# Design review: a minibinder against a Sphingomonas NtrC family response regulator

The target was a DNA-binding NtrC family response regulator from Sphingomonas.

Target sequence: MGQSNPIGSNTVLIVEPEALVRFDMIAFFEEREWRVYEAEDADQAMDILDQRKDIRVVLIDAMASGRMDGLKLAHYVRERFPPTLLFVVSGNAPIPQDALPQKATFLPKPFDLHRVMRQIEQSPVTP

Starting binder: GLGLGEIIRQNYEALKLYREDEGLSKEEFLALFREFYKHWRKYREKFRDYIKKHRPEATEEEIREALREADEAIEEAIRAAEKVP

Folding the sequences together gives this model.
Amino acid sequence: MGQSNPIGSNTVLIVEPEALVRFDMIAFFEEREWRVYEAEDADQAMDILDQRKDIRVVLIDAMASGRMDGLKLAHYVRERFPPTLLFVVSGNAPIPQDALPQKATFLPKPFDLHRVMRQIEQSPVTP
Amino acid sequence: GLGLGEIIRQNYEALKLYREDEGLSKEEFLALFREFYKHWRKYREKFRDYIKKHRPEATEEEIREALREADEAIEEAIRAAEKVP
Repeated sequence: MGQSNPIGSNTVLIVEPEALVRFDMIAFFEEREWRVYEAEDADQAMDILDQRKDIRVVLIDAMASGRMDGLKLAHYVRERFPPTLLFVVSGNAPIPQDALPQKATFLPKPFDLHRVMRQIEQSPVTP
Repeated sequence: GLGLGEIIRQNYEALKLYREDEGLSKEEFLALFREFYKHWRKYREKFRDYIKKHRPEATEEEIREALREADEAIEEAIRAAEKVP
């Protein structure tokens, strides 16, 4: 039955401190049959990334906190998990492109999640 | 409040910006608006469970107010979508 699909092929980690915004994103991806991991801060995100090797996409709110902020977490993800599709979102002033990790997409809030999905669909599948 | 109406209004504004950026026709936009509406209906069904899990201090009055604000925001979006050129 549906078990013939590869485990984790459409798997996202959402790092968002605001619960209602995080739940909105979770619902969007779950409606499209993605496996979703959620984190409120960088500490939770790092724990998930250490335990789950099937994460294709990471969405990070730049205002996420913890042992490191969201932007530093984005650099951590790029360095440790290089095939991962990486989106950095912010409701504040735009983040300079030279401050973003390589090949990260910046999304100012408000952003439409269909824009995220289109970019995901245009990218190669990672293991 | 919990700000649910604000989130819905922001999401609708993002959908309009997406239409402009992509040059979507009215028909294409309205198809996305139907997805937006379906998404909100599912969110509404699960809202109490999600709030009890992540914000256990929220009162029943706050939850009801958030849902009322959300219903108002959705009604605003419906009226706006009916008027798109």

All structures and binding effects described here were computed, and none was measured.

## 1. R55L

R55L was predicted to be favorable for binding compared with the starting binder, the first template. In a binder loop, R55 had formed a salt bridge with target E18, whereas leucine rested against neighboring A19. Binder L4 also gained contact with target L20. This nonpolar patch probably offered more than the ion pair, which had to compete with water. The mutant became the template.

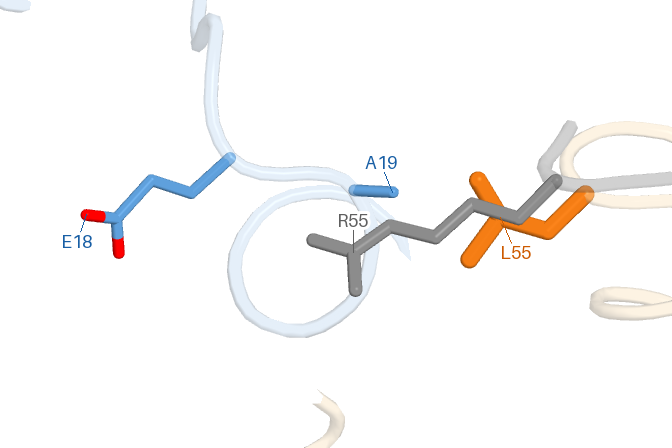
R55L beside target E18 and A19, with the old side chain in gray, the new one in orange and target residues in blue. Each close-up shows one of several predicted models, with close polar atoms joined by dashes; the description keeps to bonds found in a majority of the models.

## 2. Y43M

With Y43M, binding was expected to stay level with the template. On binder helix 2, Y43 had lain against target F23 and D24 and hydrogen-bonded to the backbone of L20. Methionine kept the packing without that bond, while binder K46 gained a salt bridge to target E30. The hydroxyl appeared either dispensable or offset by nearby adjustments. The template was unchanged.

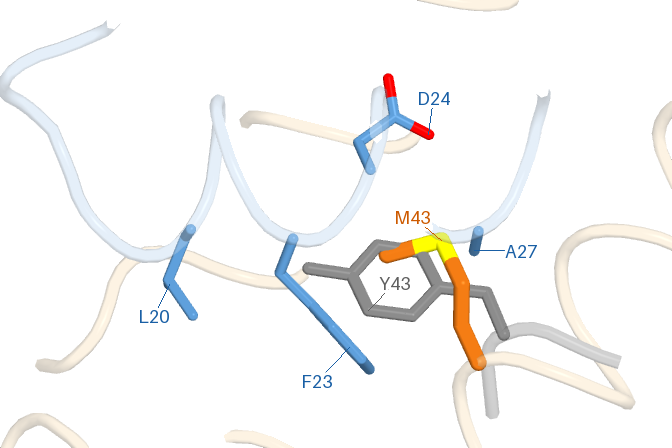
Y43M with target L20, F23, D24 and A27.

## 3. F36D

In this binder, F36D greatly boosted predicted binding. F36, on helix 2, had made no steady contact with the target. Aspartate formed a salt bridge with target R32 and a hydrogen bond with H114. Binder L15 also reached target H114, while binder A14 withdrew from target P110 and F111. A small polar side chain probably suited this polar spot better than a bulky ring. The mutation was carried forward.

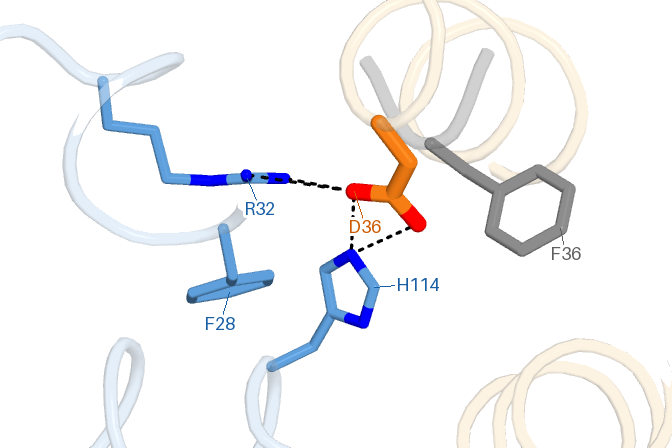
F36D with target F28, R32 and H114, the old binder overlaid on the new pose.

## 4. L32F

Versus the template, L32F was modelled to bind worse. Both side chains at this helix 2 position leaned on target H114, so the ring found no new partner. Binder L15 lost its contact with H114, and binder D36 came close to the like charge of target D112. The extra bulk may have disturbed the fit around the histidine. Leucine was retained.

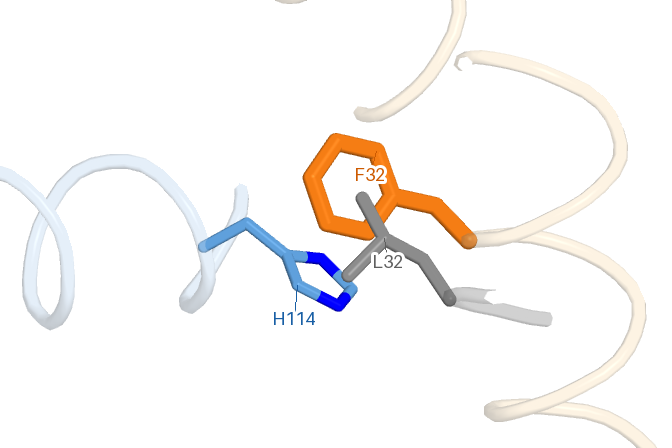
L32F beside target H114.

## 5. L32W

The prediction for L32W was much weaker binding than the template's. Tryptophan still met target H114, and binder I51 gained contact with target L20, so the contacts did not explain the loss. Taken with L32F, the result suggested limited room at position 32, with the larger ring costing more. The mutant was set aside.

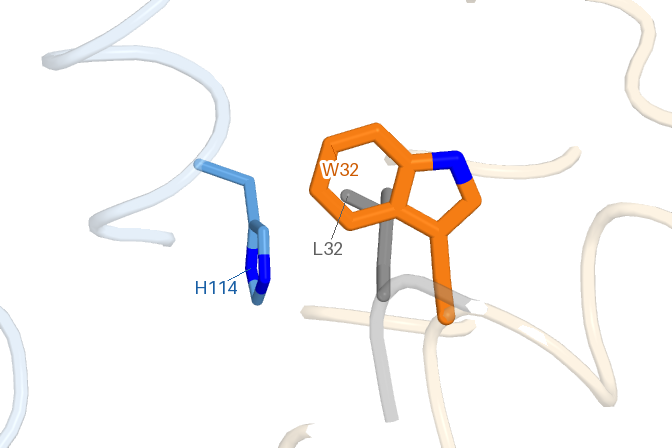
L32W beside target H114.

## 6. A14N

Under A14N, the computed interface became neither stronger nor weaker. On binder helix 1, alanine had touched target D112. Asparagine kept that contact, reached target F111 and hydrogen-bonded to its backbone. The new bond may only have repaid the cost of stripping water from the amide. The template kept alanine.

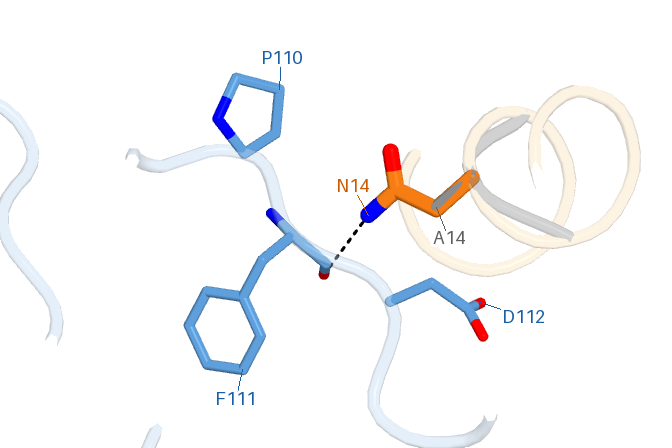
A14N with target P110, F111 and D112.

## 7. K42F and Y43M

Together, K42F and Y43M had a favorable predicted effect on binding. On binder helix 2, K42 had lacked a steady partner in this template, whereas phenylalanine lay across target A27, E30 and E31. Methionine kept tyrosine's contacts with target F23 and A27, added D24 and gave up a hydrogen bond to E30. Binder D36 lost its salt bridge to target R32.

The new ring plausibly covered the alanine and the nonpolar stems of the glutamates. Y43M alone had been neutral, which pointed toward K42F, but that test used an earlier template and a joint effect remained possible. Both mutations entered the template.

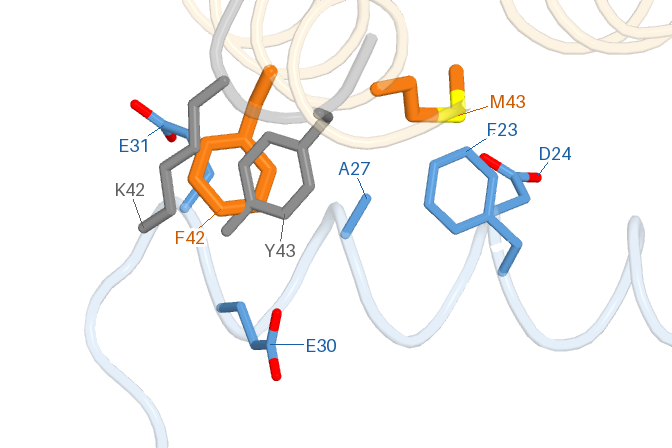
K42F and Y43M with target F23, D24, A27, E30 and E31.

## 8. K38I

Once K38I was introduced, binding was expected to match the template's. Lysine on binder helix 2 had only grazed target E31. Isoleucine sat more firmly against it, but binder H39 lost its hydrogen bond to the backbone of target D24. These small changes may have cancelled, and the mutation was not kept.

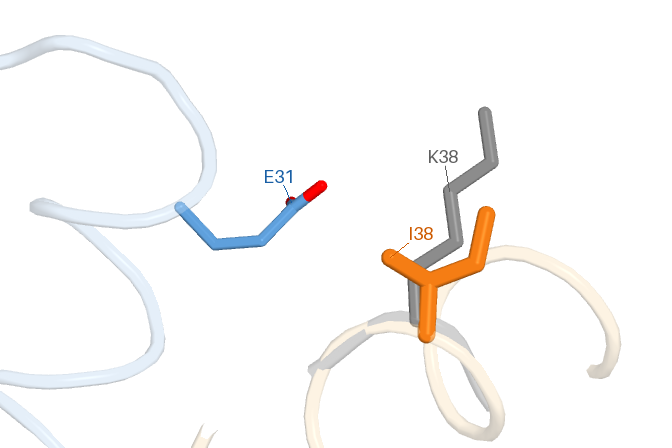
K38I beside target E31.

## 9. N11D and Y37M

In this binder, N11D with Y37M did not appreciably alter predicted binding. On helix 1, N11 had hydrogen-bonded to target D24, and aspartate put a like charge there instead. Position 37, on helix 2, had no lasting target contact in either form. The contacts did not explain why the apparent repulsion was tolerated, and neither mutation was tested alone. Neither was adopted.

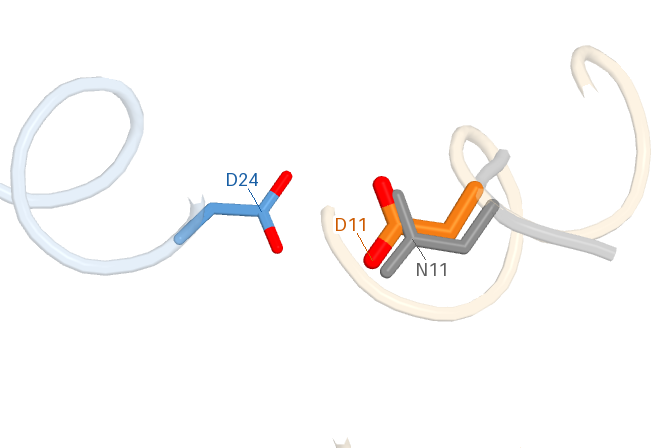
N11D beside target D24.

## 10. H54F

Compared with the template, H54F was predicted to bind about equally well. Histidine, at the end of binder helix 2, had brushed target R22 and E38. Phenylalanine settled against E38 on a target strand, but a nonpolar ring probably had little to gain beside these charged residues. Histidine stayed.

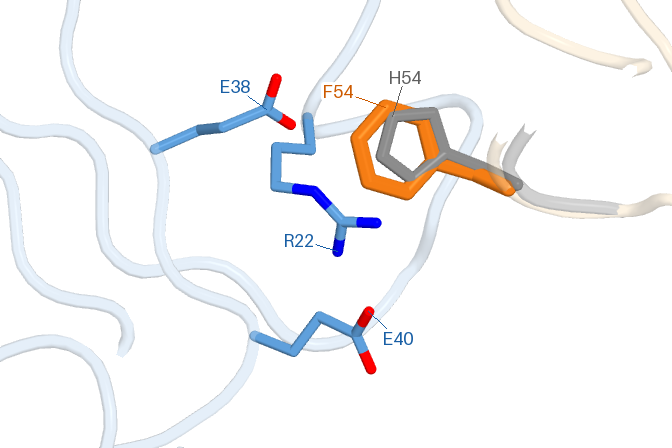
H54F with target R22, E38 and E40.

## 11. Y18L and E22L

By prediction, Y18L with E22L made binding essentially no different. On binder helix 1, L18 kept tyrosine's contacts with target D112 and R115 but lost H114. L22 replaced salt bridges to target R115 and R118 with packing against R118. Those bridges may have added little net stability, or packing may have made up for them. The template stood.

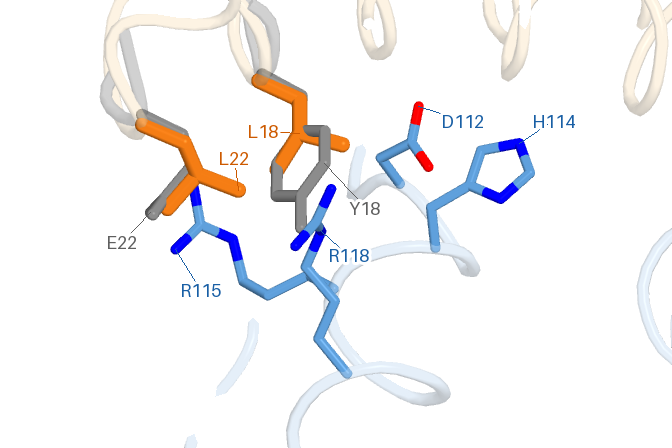
Y18L and E22L with target D112, H114, R115 and R118.

## 12. L15I and E35K

Under L15I and E35K, the modelled interface became weaker. On binder helix 1, position 15 lost its backbone hydrogen bond to target D112 and only skimmed H114. On helix 2, E35 had paired with target R32 and rested against H114, whereas lysine made only marginal contact with R32. Placing a positive charge by an arginine was a plausible cause, although the branched isoleucine could also have contributed. Their effects were not separated, and both were dropped.

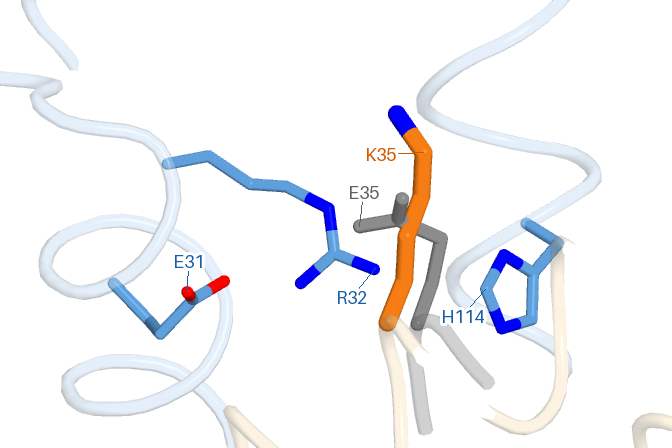
E35K with target E31, R32 and H114.

## 13. D36T

D36T had no clear effect on predicted binding. Binder D36 had hydrogen-bonded to target H114 while sitting near the like charge of D112. Threonine shed both the bond and the repulsion and scarcely reached H114. This suggested that the earlier gain at position 36 owed more to replacing phenylalanine with something small and polar than to negative charge. Aspartate remained in the template.

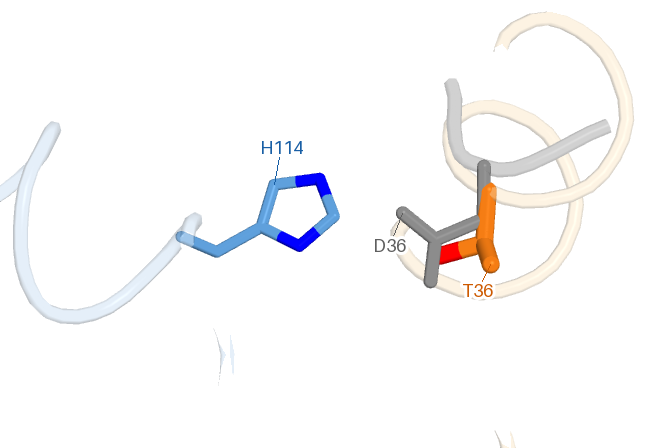
D36T beside target H114.

## 14. E22Y

With E22Y, binding was expected to hold at the template's level. Binder E22's salt bridges to target R115 and R118 gave way to a ring lying against the same arginines. Aromatic rings often associate well with arginine, so one interaction may have substituted for the other. The mutation was not carried forward.

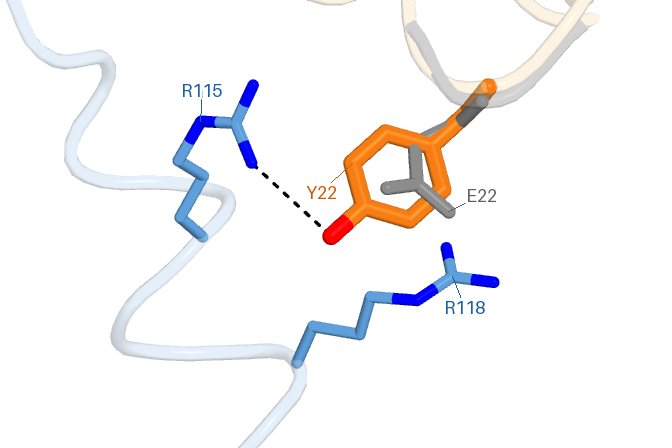
E22Y with target R115 and R118.

## 15. M43L and I51V

In this binder, M43L with I51V left computed binding about the same. On helix 2, leucine preserved methionine's contacts with target F23 and A27 but not D24. Valine lost isoleucine's faint touch on target L20. Covering F23 and A27 with an aliphatic side chain seemed sufficient at position 43. The template was unchanged.

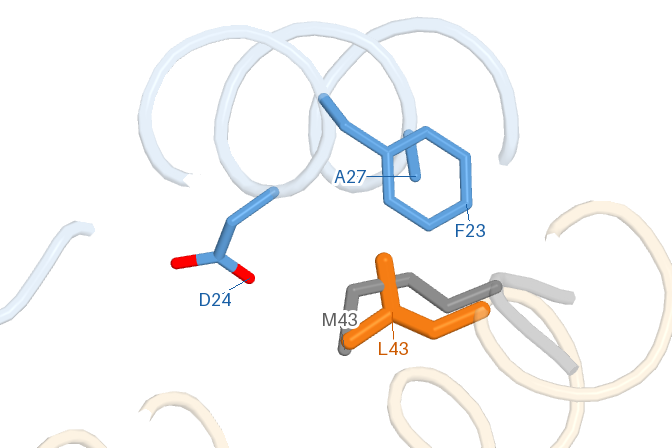
M43L with target F23, D24 and A27.

## 16. Y18L

Versus the template, Y18L alone was modelled to bind about as well. Leucine again held target D112 and R115 and let go of H114, while binder I7 lost contact with target L20. Neither the ring nor its hydroxyl appeared essential. The result also implied that E22L had been roughly neutral in the earlier pair. Tyrosine was retained.

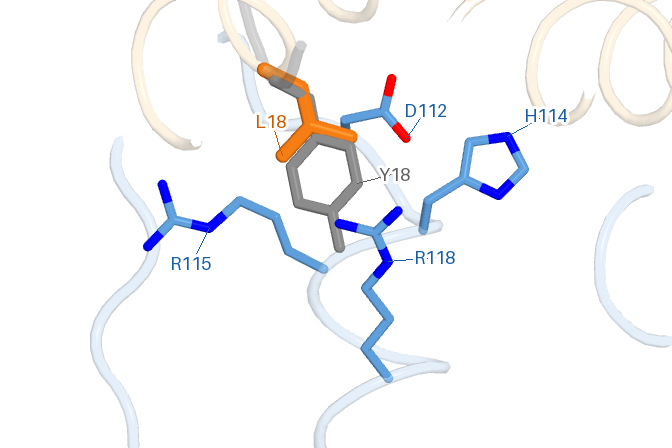
Y18L with target D112, H114, R115 and R118.

## 17. Y18Q

On this prediction, Y18Q made binding far weaker. Glutamine lost tyrosine's packing against target D112, H114 and R115 and instead hydrogen-bonded to the backbone of P110. Along binder helix 1, I7 and N11 lost their contacts with target D24, and A14 left target D112. A new salt bridge from binder R19 to D112 did not compensate. Since leucine had been tolerated, position 18 probably needed a sizeable nonpolar surface to seat the helix. The mutant was rejected.

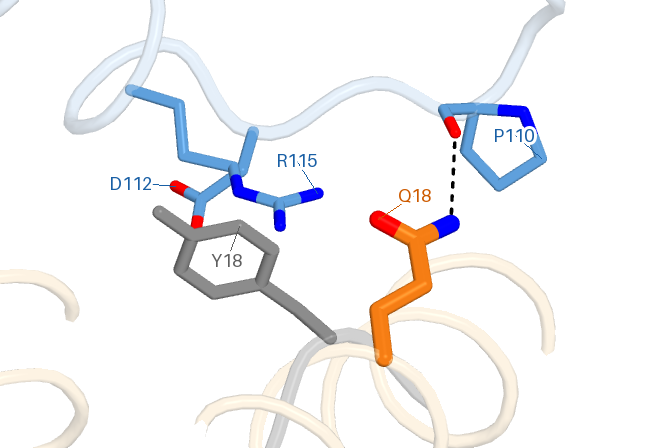
Y18Q with target P110, D112 and R115, the old binder overlaid on the new pose.

## 18. I51V

Under I51V alone, the predicted interface was neither stronger nor weaker. The shorter side chain gave up its glancing contact with target L20, which binder L55 now reached. As in the pairing with M43L, position 51 seemed to contribute little directly. Isoleucine stayed.

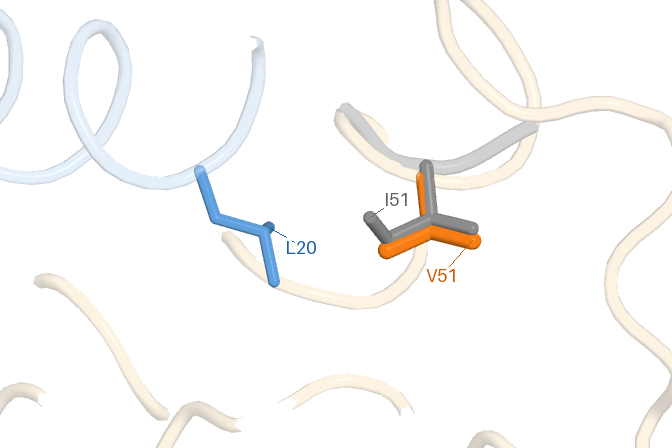
I51V beside target L20.

## 19. M43F

M43F was predicted to be unfavorable for binding. Phenylalanine kept methionine's contacts with target F23 and A27 but lost D24, and binder Y50 lost its packing against target A19. Leucine had also lost D24 without penalty, and tyrosine had matched methionine in an earlier template, so neither that contact nor ring size alone explained the result. A rigid ring may have fitted less well once binder F42 stood next to it. The mutation was not kept.

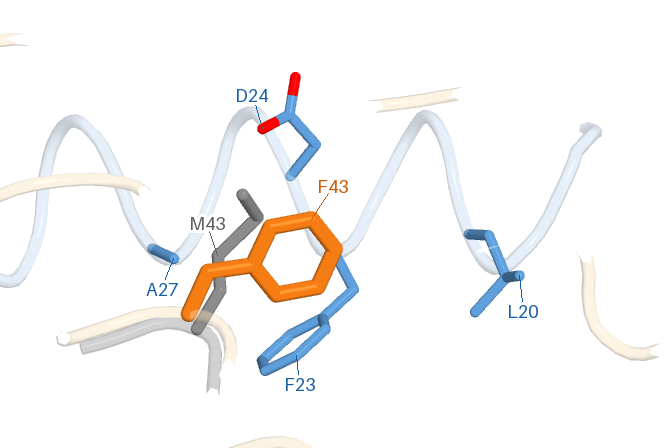
M43F with target L20, F23, D24 and A27.

## The resulting design

The best design was mutant 7, which carried F36D, K42F, Y43M and R55L. It was predicted to bind far better than the starting binder, and its interface was modelled with confidence.

Final binder: GLGLGEIIRQNYEALKLYREDEGLSKEEFLALFREDYKHWRFMREKFRDYIKKHLPEATEEEIREALREADEAIEEAIRAAEKVP

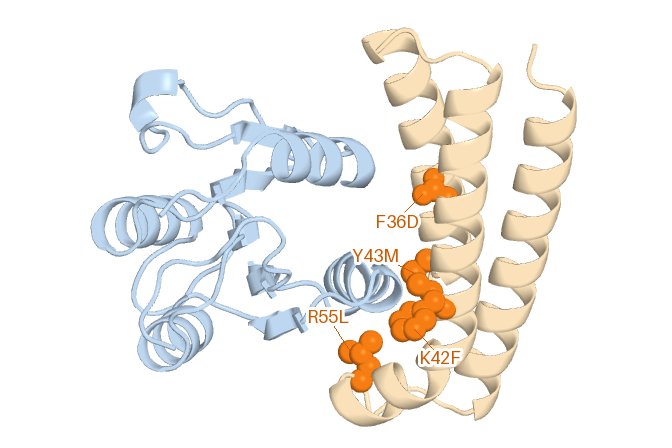
The final complex, with the target in pale blue, the binder in pale orange and side chains that differ from the start as orange spheres.

## What the predictions favored

Along the target helix that included A19 to E31, the predictions favored nonpolar cover from the binder: leucine at 55, and phenylalanine at 42 paired with methionine or leucine at 43. Binder I7, F47 and Y50 added packing, and H39 supplied hydrogen bonds to target D24 and F28, although these positions were never varied.

Around target D112, H114 and R115, the predictions favored a substantial hydrophobic side chain at binder position 18, either tyrosine or leucine. They also preferred leucine at 32 and a small polar residue, aspartate or threonine, at 36. Keeping binder L15 and E35, the latter opposite target R32, was the safer choice. Binder position 22 accepted charged, aliphatic and aromatic residues, and added contacts at 14, 38 and 54 brought no predicted gain.

The binder choices to avoid, on these predictions, were glutamine at 18, aromatic bulk at 32, phenylalanine at 36, phenylalanine at 43 alongside F42, and the combination of L15I and E35K.